User: The target is the HTH-type transcriptional regulator betI from Actinomycetes.

Target sequence: MTSSSTPPRRRDAARTRQLLLDAARRRFATIGYAETTVRHIADEAGVNVALISRYFVSKEGLFEAALTASFTELRAAAGDVDPARIPETIAEQIIGQSSNTGPSHALLLILRSSGEERADRIRLRFLHMFAEKLSEAASLQGGDPDTLRAQILLSTAIGATLLRATNLEPLASASAADLTGPLRDVLQALIKVT

Starting binder: SLLFLYFMYRFFLDFFAALVEGDDEESSRLAVARLENIKYAFVDEEDEDASDFADELIDRAEELVEDGATPSEVYRFAREFVDEAERRQ

Predicted structure:
């Protein structure tokens, strides 16, 4: 209670929290969850390892925070998702999550197996969350009680992102406008009328 | 935007509740940390209304945990807090 009444302390905490989160995202994505310790993360961030327990509770909590933060890349692109523009939104995500040096850390974090049961359960829960929201936004729920159609659409988006990141042409040079038509065709094939 | 933030809180609260947890102090601290994760992921510092909403929610959740609230009690409070705020829109 009393600690929450100190505004400069809150700004310092937010900055320190972000340093830890950024280091965690980099290490989990590039080194791997099982191989990374909270001390590795704190050392890279240049802060006291005890702050990880304070801000994130545990290594698993920090991993969950990193997954939550990775979700913002969709939010930052759109603000609000327009269902009529789903193919355009996916096209923008494919471009934004790939570069000539490889897939984004956000994508690697979500796809990479952790080698640990609890961390993988959290990661797979986030993937299920993506599929459920995509199913709702793209109107796939009617013929797809287990969200399999949404998972296929998601697989198309992820596959395109990964292949683009390996410099496969013409995918690697494609603009969002180039990608939108083929993506709309895939979406239409998945839509069912009930 | 406040309506988007309300949606994101409801969405994540449902999924956090499904990640079966214990009732110990660490589990209750994690519940508060999850509310913070949503704020820092989705709230621009310049959006004063969204920042104020998230800060009040988190402050109230911290008070509940200091008073011994379980994760389920924190998530129930948070959902009610979001629902109340939306009704006033």
């Amino acid at each position: 209670m009393t600690s929450s009444s100190t505004p400069p302390r809150r700004r310092d905490a937010a900055r320190t929290r972000q340093l830890l989160l950024d280091a965690a995202r980099r290490r989990f994505a590039t080194i791997g969850y099982a191989e990374t310790t909270v001390r590795h993360i704190a050392d890279e961030a240049g802060v006291n390892v005890a702050l990880i327990s304070r801000y994130f509770v545990s290594k698993e909590g920090l991993f969950e925070a990193a997954l939550t933060a990775s979700f913002t890349e969709l939010r930052a692109a759109a603000g609000d998702v327009d269902p009529a523009r789903i193919p355009e939104t996916i096209a923008e995500q494919i471009i934004g999550q790939s570069s000539n040096t490889g897939p984004s850390h956000a994508l690697l974090l979500i796809l990479r197996s952790s080698g640990e049961e609890r961390a993988d359960r959290i990661r797979l829960r986030f993937l299920h969350m993506f599929a459920e929201k995509l199913s709702e936004a793209a109107s796939l729920q009617g013929g797809d009680p287990d969200t399999l159609r949404a998972q296929i659409l998601l697989s198309t988006a992820i596959g395109a992102t990964l292949l683009r990141a390996t410099n496969l042409e013409p995918l690697a040079s494609a603009s969002a406008a180039d990608l939108t038509g083929p993506l709309r065709d895939v979406l239409q094939a998945l839509i069912k009328v009930t | 935007s406040l309506l988007f933030l309300y949606f994101m809180y409801r969405f994540f609260l449902d999924f956090f509740a499904a990640l079966v947890e214990g009732d110990d102090e660490e589990s209750s601290r994690l519940a508060v940390a999850r509310l913070e994760n949503i704020k820092y992921a989705f709230v621009d510092e310049e959006d004063e209304d969204a920042s104020d909403f998230a800060d009040e929610l988190i402050d109230r959740a911290e008070e509940l945990v200091e008073d011994g609230a379980t994760p389920s009690e924190v998530y129930r409070f948070a959902r009610e807090f979001v629902d109340e705020a939306e009704r006033r829109q």

Advisor: All structures and binding changes here are computed predictions, not laboratory measurements.

User: Is the binder worse after A41→N + D59→E?

Advisor: Yes, it is predicted to bind far worse. On helix 2, binder residue 41 moves from target T68 to A69, while E59 only grazes target M1. Binder K39 also nears target R10, a potentially repulsive pairing.

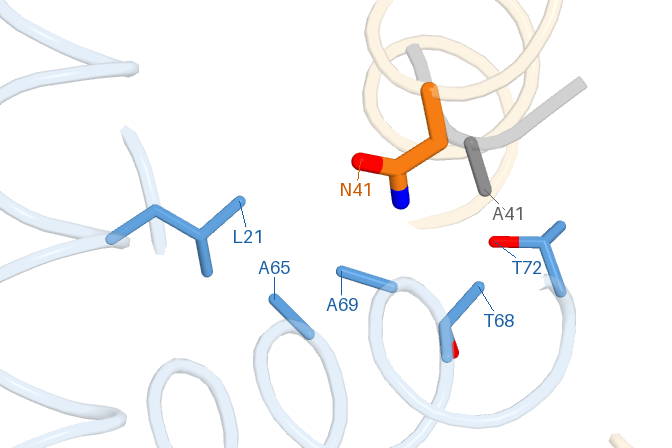
A41→N near target T68 and A69, with old side chains gray, new ones orange and target residues blue. Each close-up shows one of several predicted models, with close polar atoms joined by dashes; some don't hold up in repeat predictions, and the text doesn't count them.

User: Would F4→K + A41→N improve on the starting design?

Advisor: No, a large predicted setback, with no reliable pose. Binder F4, on helix 1, had rested against target R75, which could repel lysine. Both designs so far share A41→N, making polar asparagine a suspect.

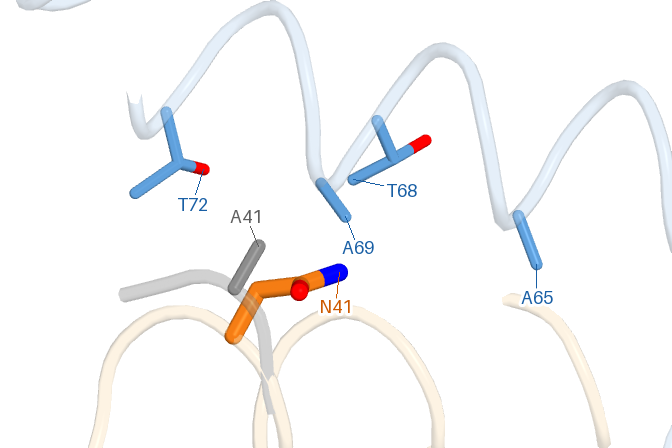
A41→N near target T68, A69 and T72.

User: After F42→L + D44→N, is binding more or less avid?

Advisor: Apparently neither; predicted binding holds steady. The smaller binder L42 keeps target T72 but loses F71, suggesting the ring is dispensable. Binder residue 44 makes no lasting contact either way.

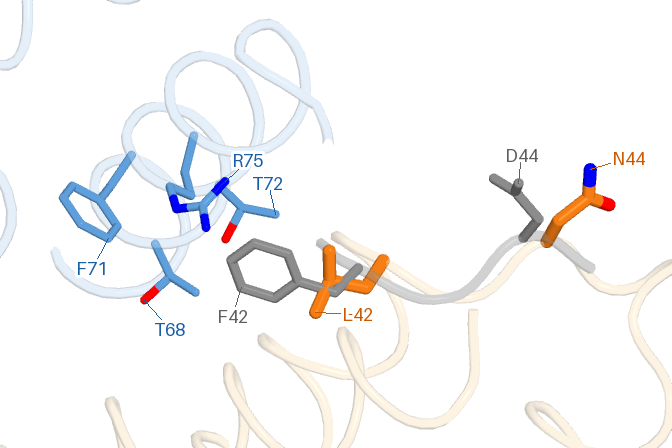
F42→L + D44→N near target F71 and T72.

User: Would F11→E + N37→A be a gain or a loss?

Advisor: A predicted gain, making this the current lead. Binder residue 11 trades packing on target M129 and K133 for a salt bridge to K133. Binder A37 still sits against target A65 and T68 but gives up asparagine's hydrogen bond to R17, which now pairs with binder E36. Either edit could be responsible.

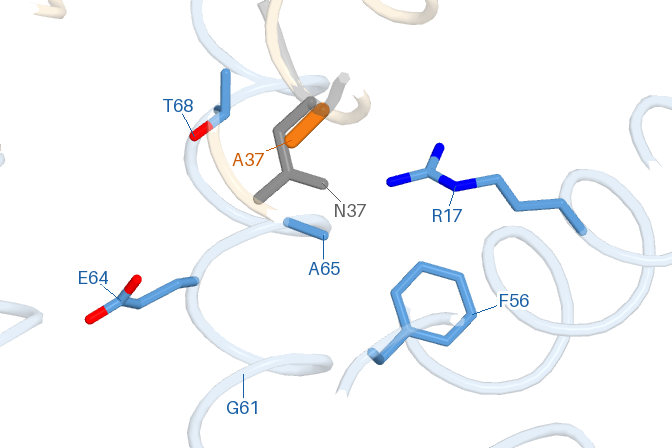
N37→A near target R17, A65 and T68.

User: Is F15→L + A18→L + E26→F + A37→V predicted to strengthen or weaken binding?

Advisor: To weaken it greatly, leaving the placement uncertain. Binder F15 had covered target R125, F126 and M129, A18 brushed R125, and E26 met V57. Branched valine might crowd target A65 and T68, but no edit is isolated.

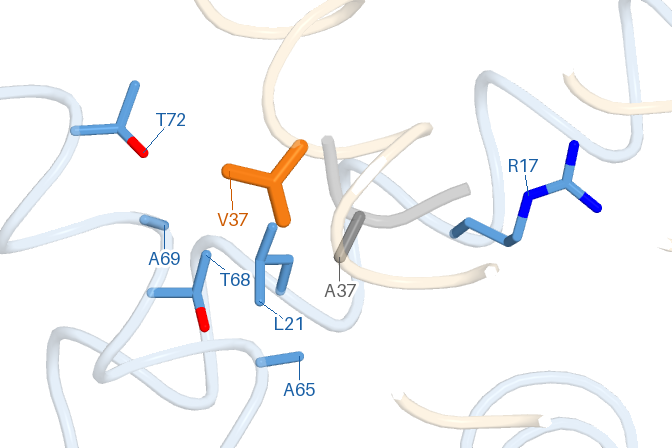
A37→V near target A65 and T68.

User: Is F15→L + F16→M favourable or unfavourable?

Advisor: Unfavourable, by prediction. Binder L15 keeps the same partners and M16 remains marginal, but the pose shifts, separating binder M8 from target F71 and F12 from T68. The aromatic rings may fill this surface better.

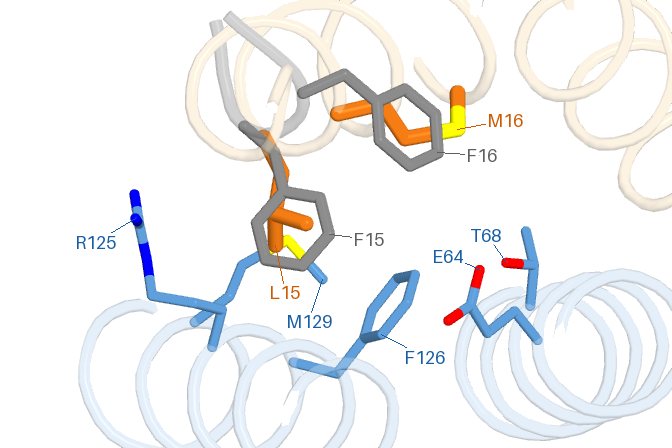
F15→L + F16→M near target T68, R125, F126 and M129.

User: Does L19→F + E21→D + Y40→E + Y75→R make a worse binder than the current lead?

Advisor: Yes, far worse in the prediction, with no dependable pose. Binder L19 had lain against target R125, E21 paired with R118 and R121, and Y40 covered A14 and R17. Binder Y75 had no stable contact. The cause is unresolved.

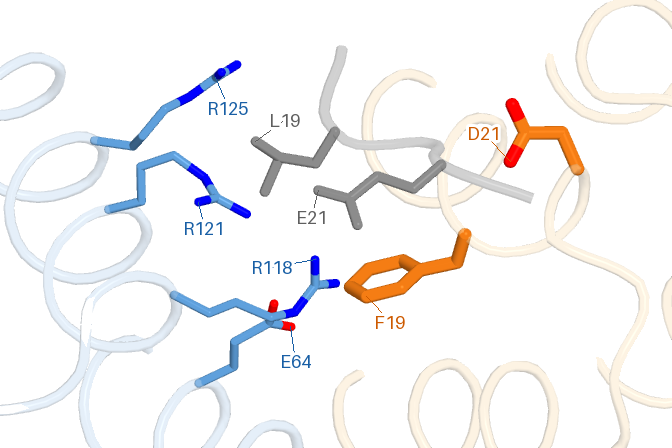
E21→D + L19→F, overlaid on the earlier pose, near target R118, R121 and R125.

User: Would E21→D alone be an improvement?

Advisor: No, a lateral change in predicted binding. The shorter acid in this binder loop loses the salt bridges to target R118 and R121, so they appear dispensable. This edit alone doesn't explain the previous result.

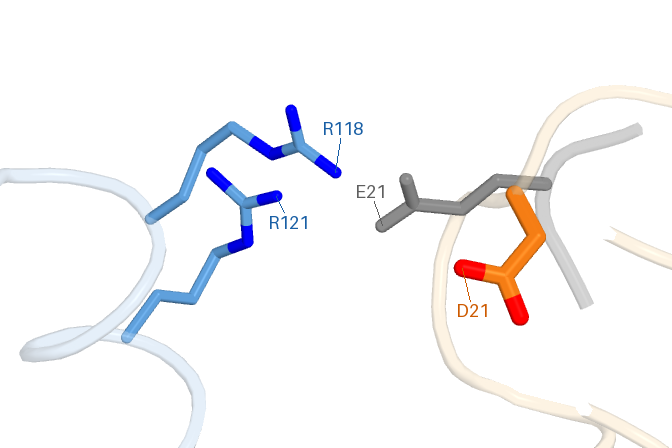
E21→D near target R118 and R121.

User: Does E36→Q bind more or less avidly?

Advisor: Less avidly, the prediction suggests. The binder's salt bridge to target R17 becomes a hydrogen bond with packing, and binder Y40 loses target A14. In this pose, the neutral amide may be a poor exchange for the charge pair.

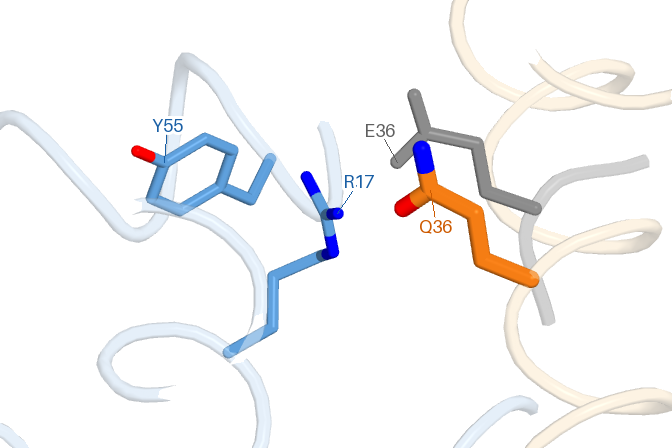
E36→Q near target R17 and Y55.

User: Is E21→Q + R29→L + A37→S + Y40→Q a gain or a loss?

Advisor: A large predicted loss, without a trustworthy pose. Leucine cannot reproduce binder R29's side-chain hydrogen bond to the target S53 backbone. Binder E21's charge and Y40's ring also go, and position 37 turns polar, so blame is unclear.

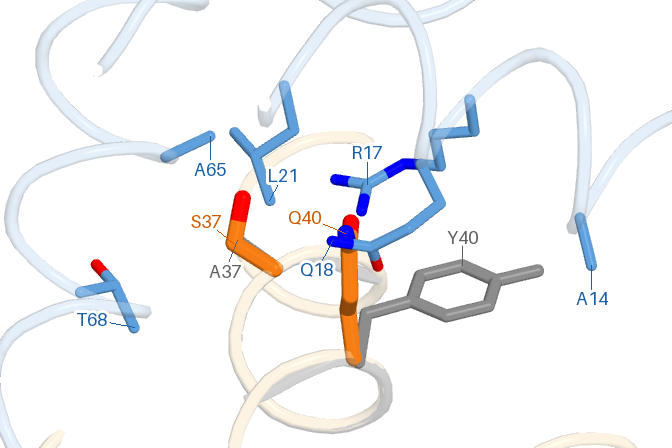
A37→S + Y40→Q, overlaid on the earlier pose, near target A14, R17, A65 and T68.

User: Should R29→K + E36→R + I38→L + A41→P strengthen or weaken binding?

Advisor: It is predicted to weaken it. Binder K29 loses the bond to target S53, R36 puts positive charge beside target R17, and L38 stays peripheral. Binder P41 meets target T72, E73 and A76 in a shifted pose. Charge repulsion and proline straining helix 2 are both plausible causes.

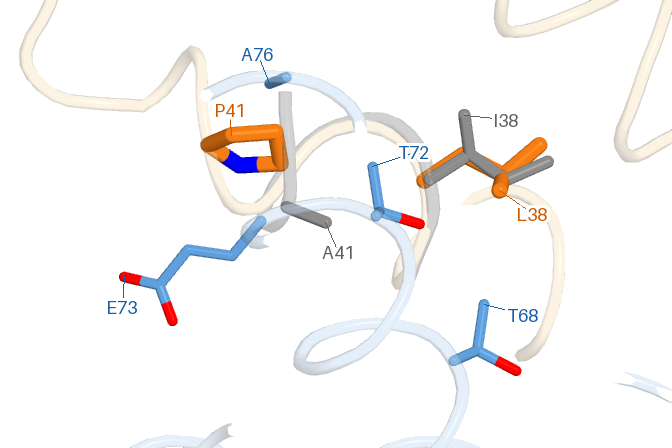
A41→P + I38→L near target T72, E73 and A76, with the old binder overlaid on the new pose.

User: How does F4→L + E11→S + F15→L + A37→L affect binding?

Advisor: Very unfavourably, as modelled, and no pose is convincing. The binder loses rings that met target D80 and F126, plus the acid paired with K133. Leucine may also be too bulky against target A65 and T68.

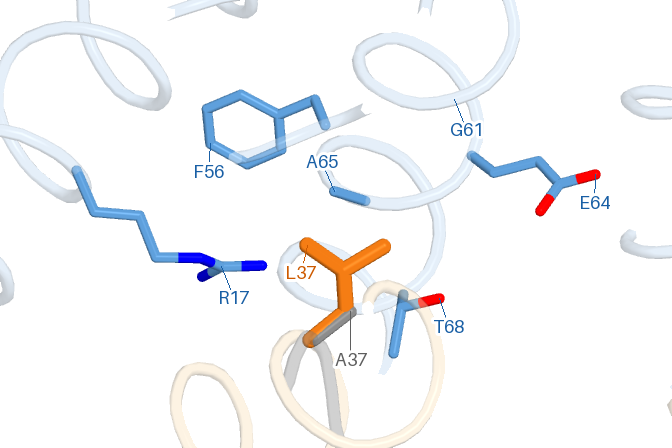
A37→L, overlaid on the earlier pose, near target A65 and T68.

User: Is the binder worse after A18→G + R34→L?

Advisor: Yes, predicted binding is worse. Binder G18 still just brushes target R125, while L34 replaces a salt bridge to target E64 with packing on E64 and A65, and the pose shifts. E64 may prefer a polar partner, or glycine may loosen helix 1.

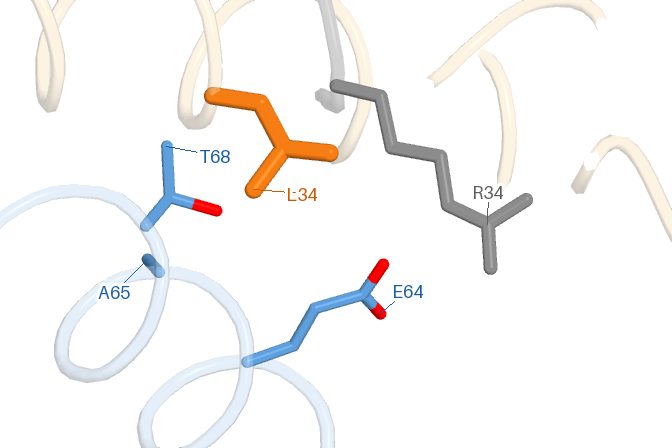
R34→L near target E64 and A65.

User: Would swapping the current lead for its E36→W variant help?

Advisor: Yes, a predicted improvement, and it becomes the current lead. Binder W36 gives up the salt bridge but spreads across target R17, Q18, L21 and F56. That broad packing probably compensates, though the pose also shifts, bringing binder M8 onto target T72 and R75.

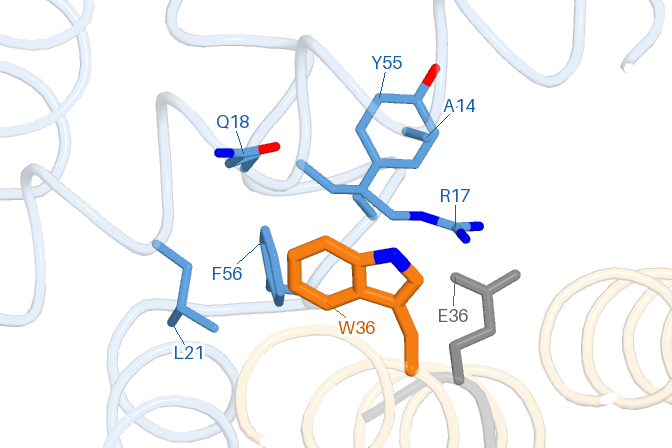
E36→W near target R17, Q18, L21 and F56.

User: After E11→F + F15→Q + A33→W + A37→R, is binding more or less avid?

Advisor: Far less avid, by prediction, with no credible pose. Binder residue 11 loses the charge that paired with target R75 and K133, and 15 loses its ring. Large side chains at binder 33 and 37 may not fit against target F56 and A65.

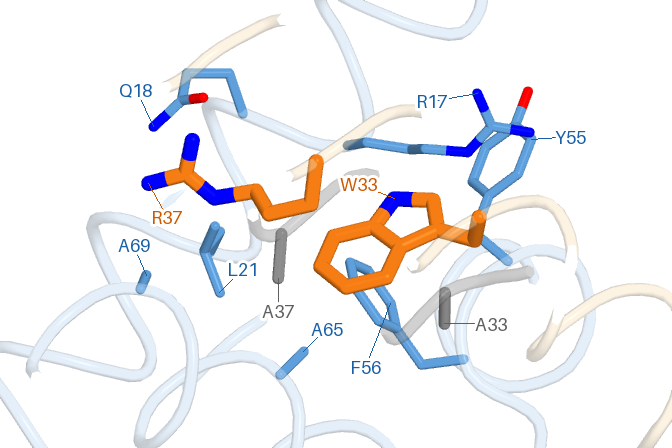
A37→R + A33→W near target Y55, F56 and A65.

User: Would V20→G + R34→H + I38→V + A41→V be a gain or a loss?

Advisor: A predicted gain, carried forward as the current lead. Binder H34 loses the salt bridge but packs against target E64 and hydrogen-bonds to T68, and it no longer sets arginine's charge near target R118. Binder V41 adds target E73 to A69 and T72, while G20 and V38 make little or no contact. Positions 34 and 41 are plausible contributors, neither isolated.

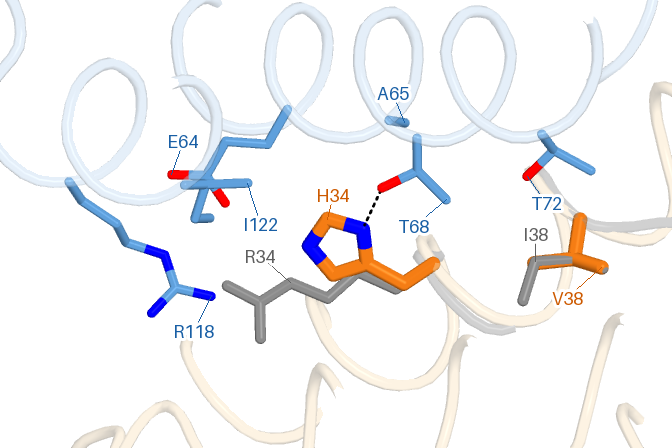
R34→H + I38→V near target E64, T68 and R118.

User: Is K39→A + A50→V expected to strengthen or weaken binding?

Advisor: It is expected to strengthen it, so this becomes the current lead. Neither position holds a contact with the target, so any effect is probably indirect. Elsewhere, hydrogen bonds appear from binder H34 to target E64 and binder D44 to target Q18.

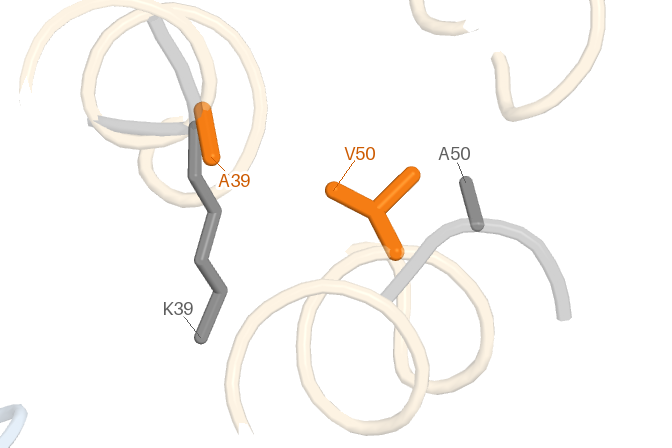
K39→A + A50→V, with no target residue close enough to draw.

User: Is G20→D + E21→D + R29→K + W36→A favourable or unfavourable?

Advisor: Neither; it looks neutral in the prediction, and the current lead stays. Binder D20 makes no lasting contact, D21 still pairs with target R118, and K29 keeps V57 but loses the backbone bonds to S53 and R54. Binder A36 only skims target R17, so tryptophan seems unnecessary in this combination.

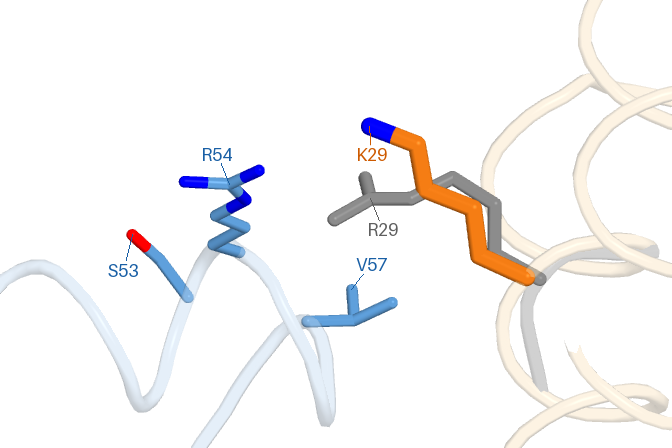
R29→K near target S53, R54 and V57.

User: Which design is best overall, and what does this target want?

Advisor: The best is predicted to bind far better than the start, with a confidently modelled interface. It carries F11→E + V20→G + R34→H + E36→W + N37→A + I38→V + K39→A + A41→V + A50→V.

Final binder: SLLFLYFMYREFLDFFAALGEGDDEESSRLAVAHLWAVAYVFVDEEDEDVSDFADELIDRAEELVEDGATPSEVYRFAREFVDEAERRQ

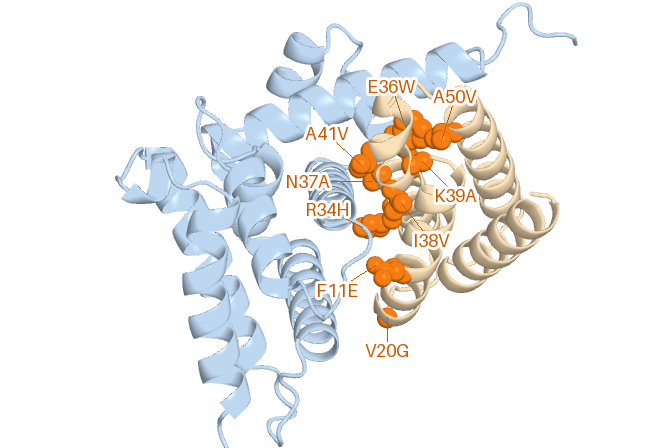
The final complex, target pale blue and binder pale orange, with changed side chains as orange spheres.

On helix 1, the predictions favour hydrophobic binder residues M8, F12, F15 and L19 across target F71, T72, I122, R125, F126 and M129, with acidic E11 beside target R75.

On helix 2, they favour small A37 against target A65 and T68, compact nonpolar V41 against A69 and T72, and hydrogen-bonding H34 by E64. Aromatic Y40 lies across target Q18, L21 and R25. W36, against target R17 and F56, helps when introduced but later appears replaceable, as do the loop's E21 and R29's backbone bonds.

The predictions disfavour glutamine at binder 36. They also caution against arginine there, replacing F15, anything larger or more polar than alanine at 37, and asparagine or proline at 41, although these were only tried alongside other edits.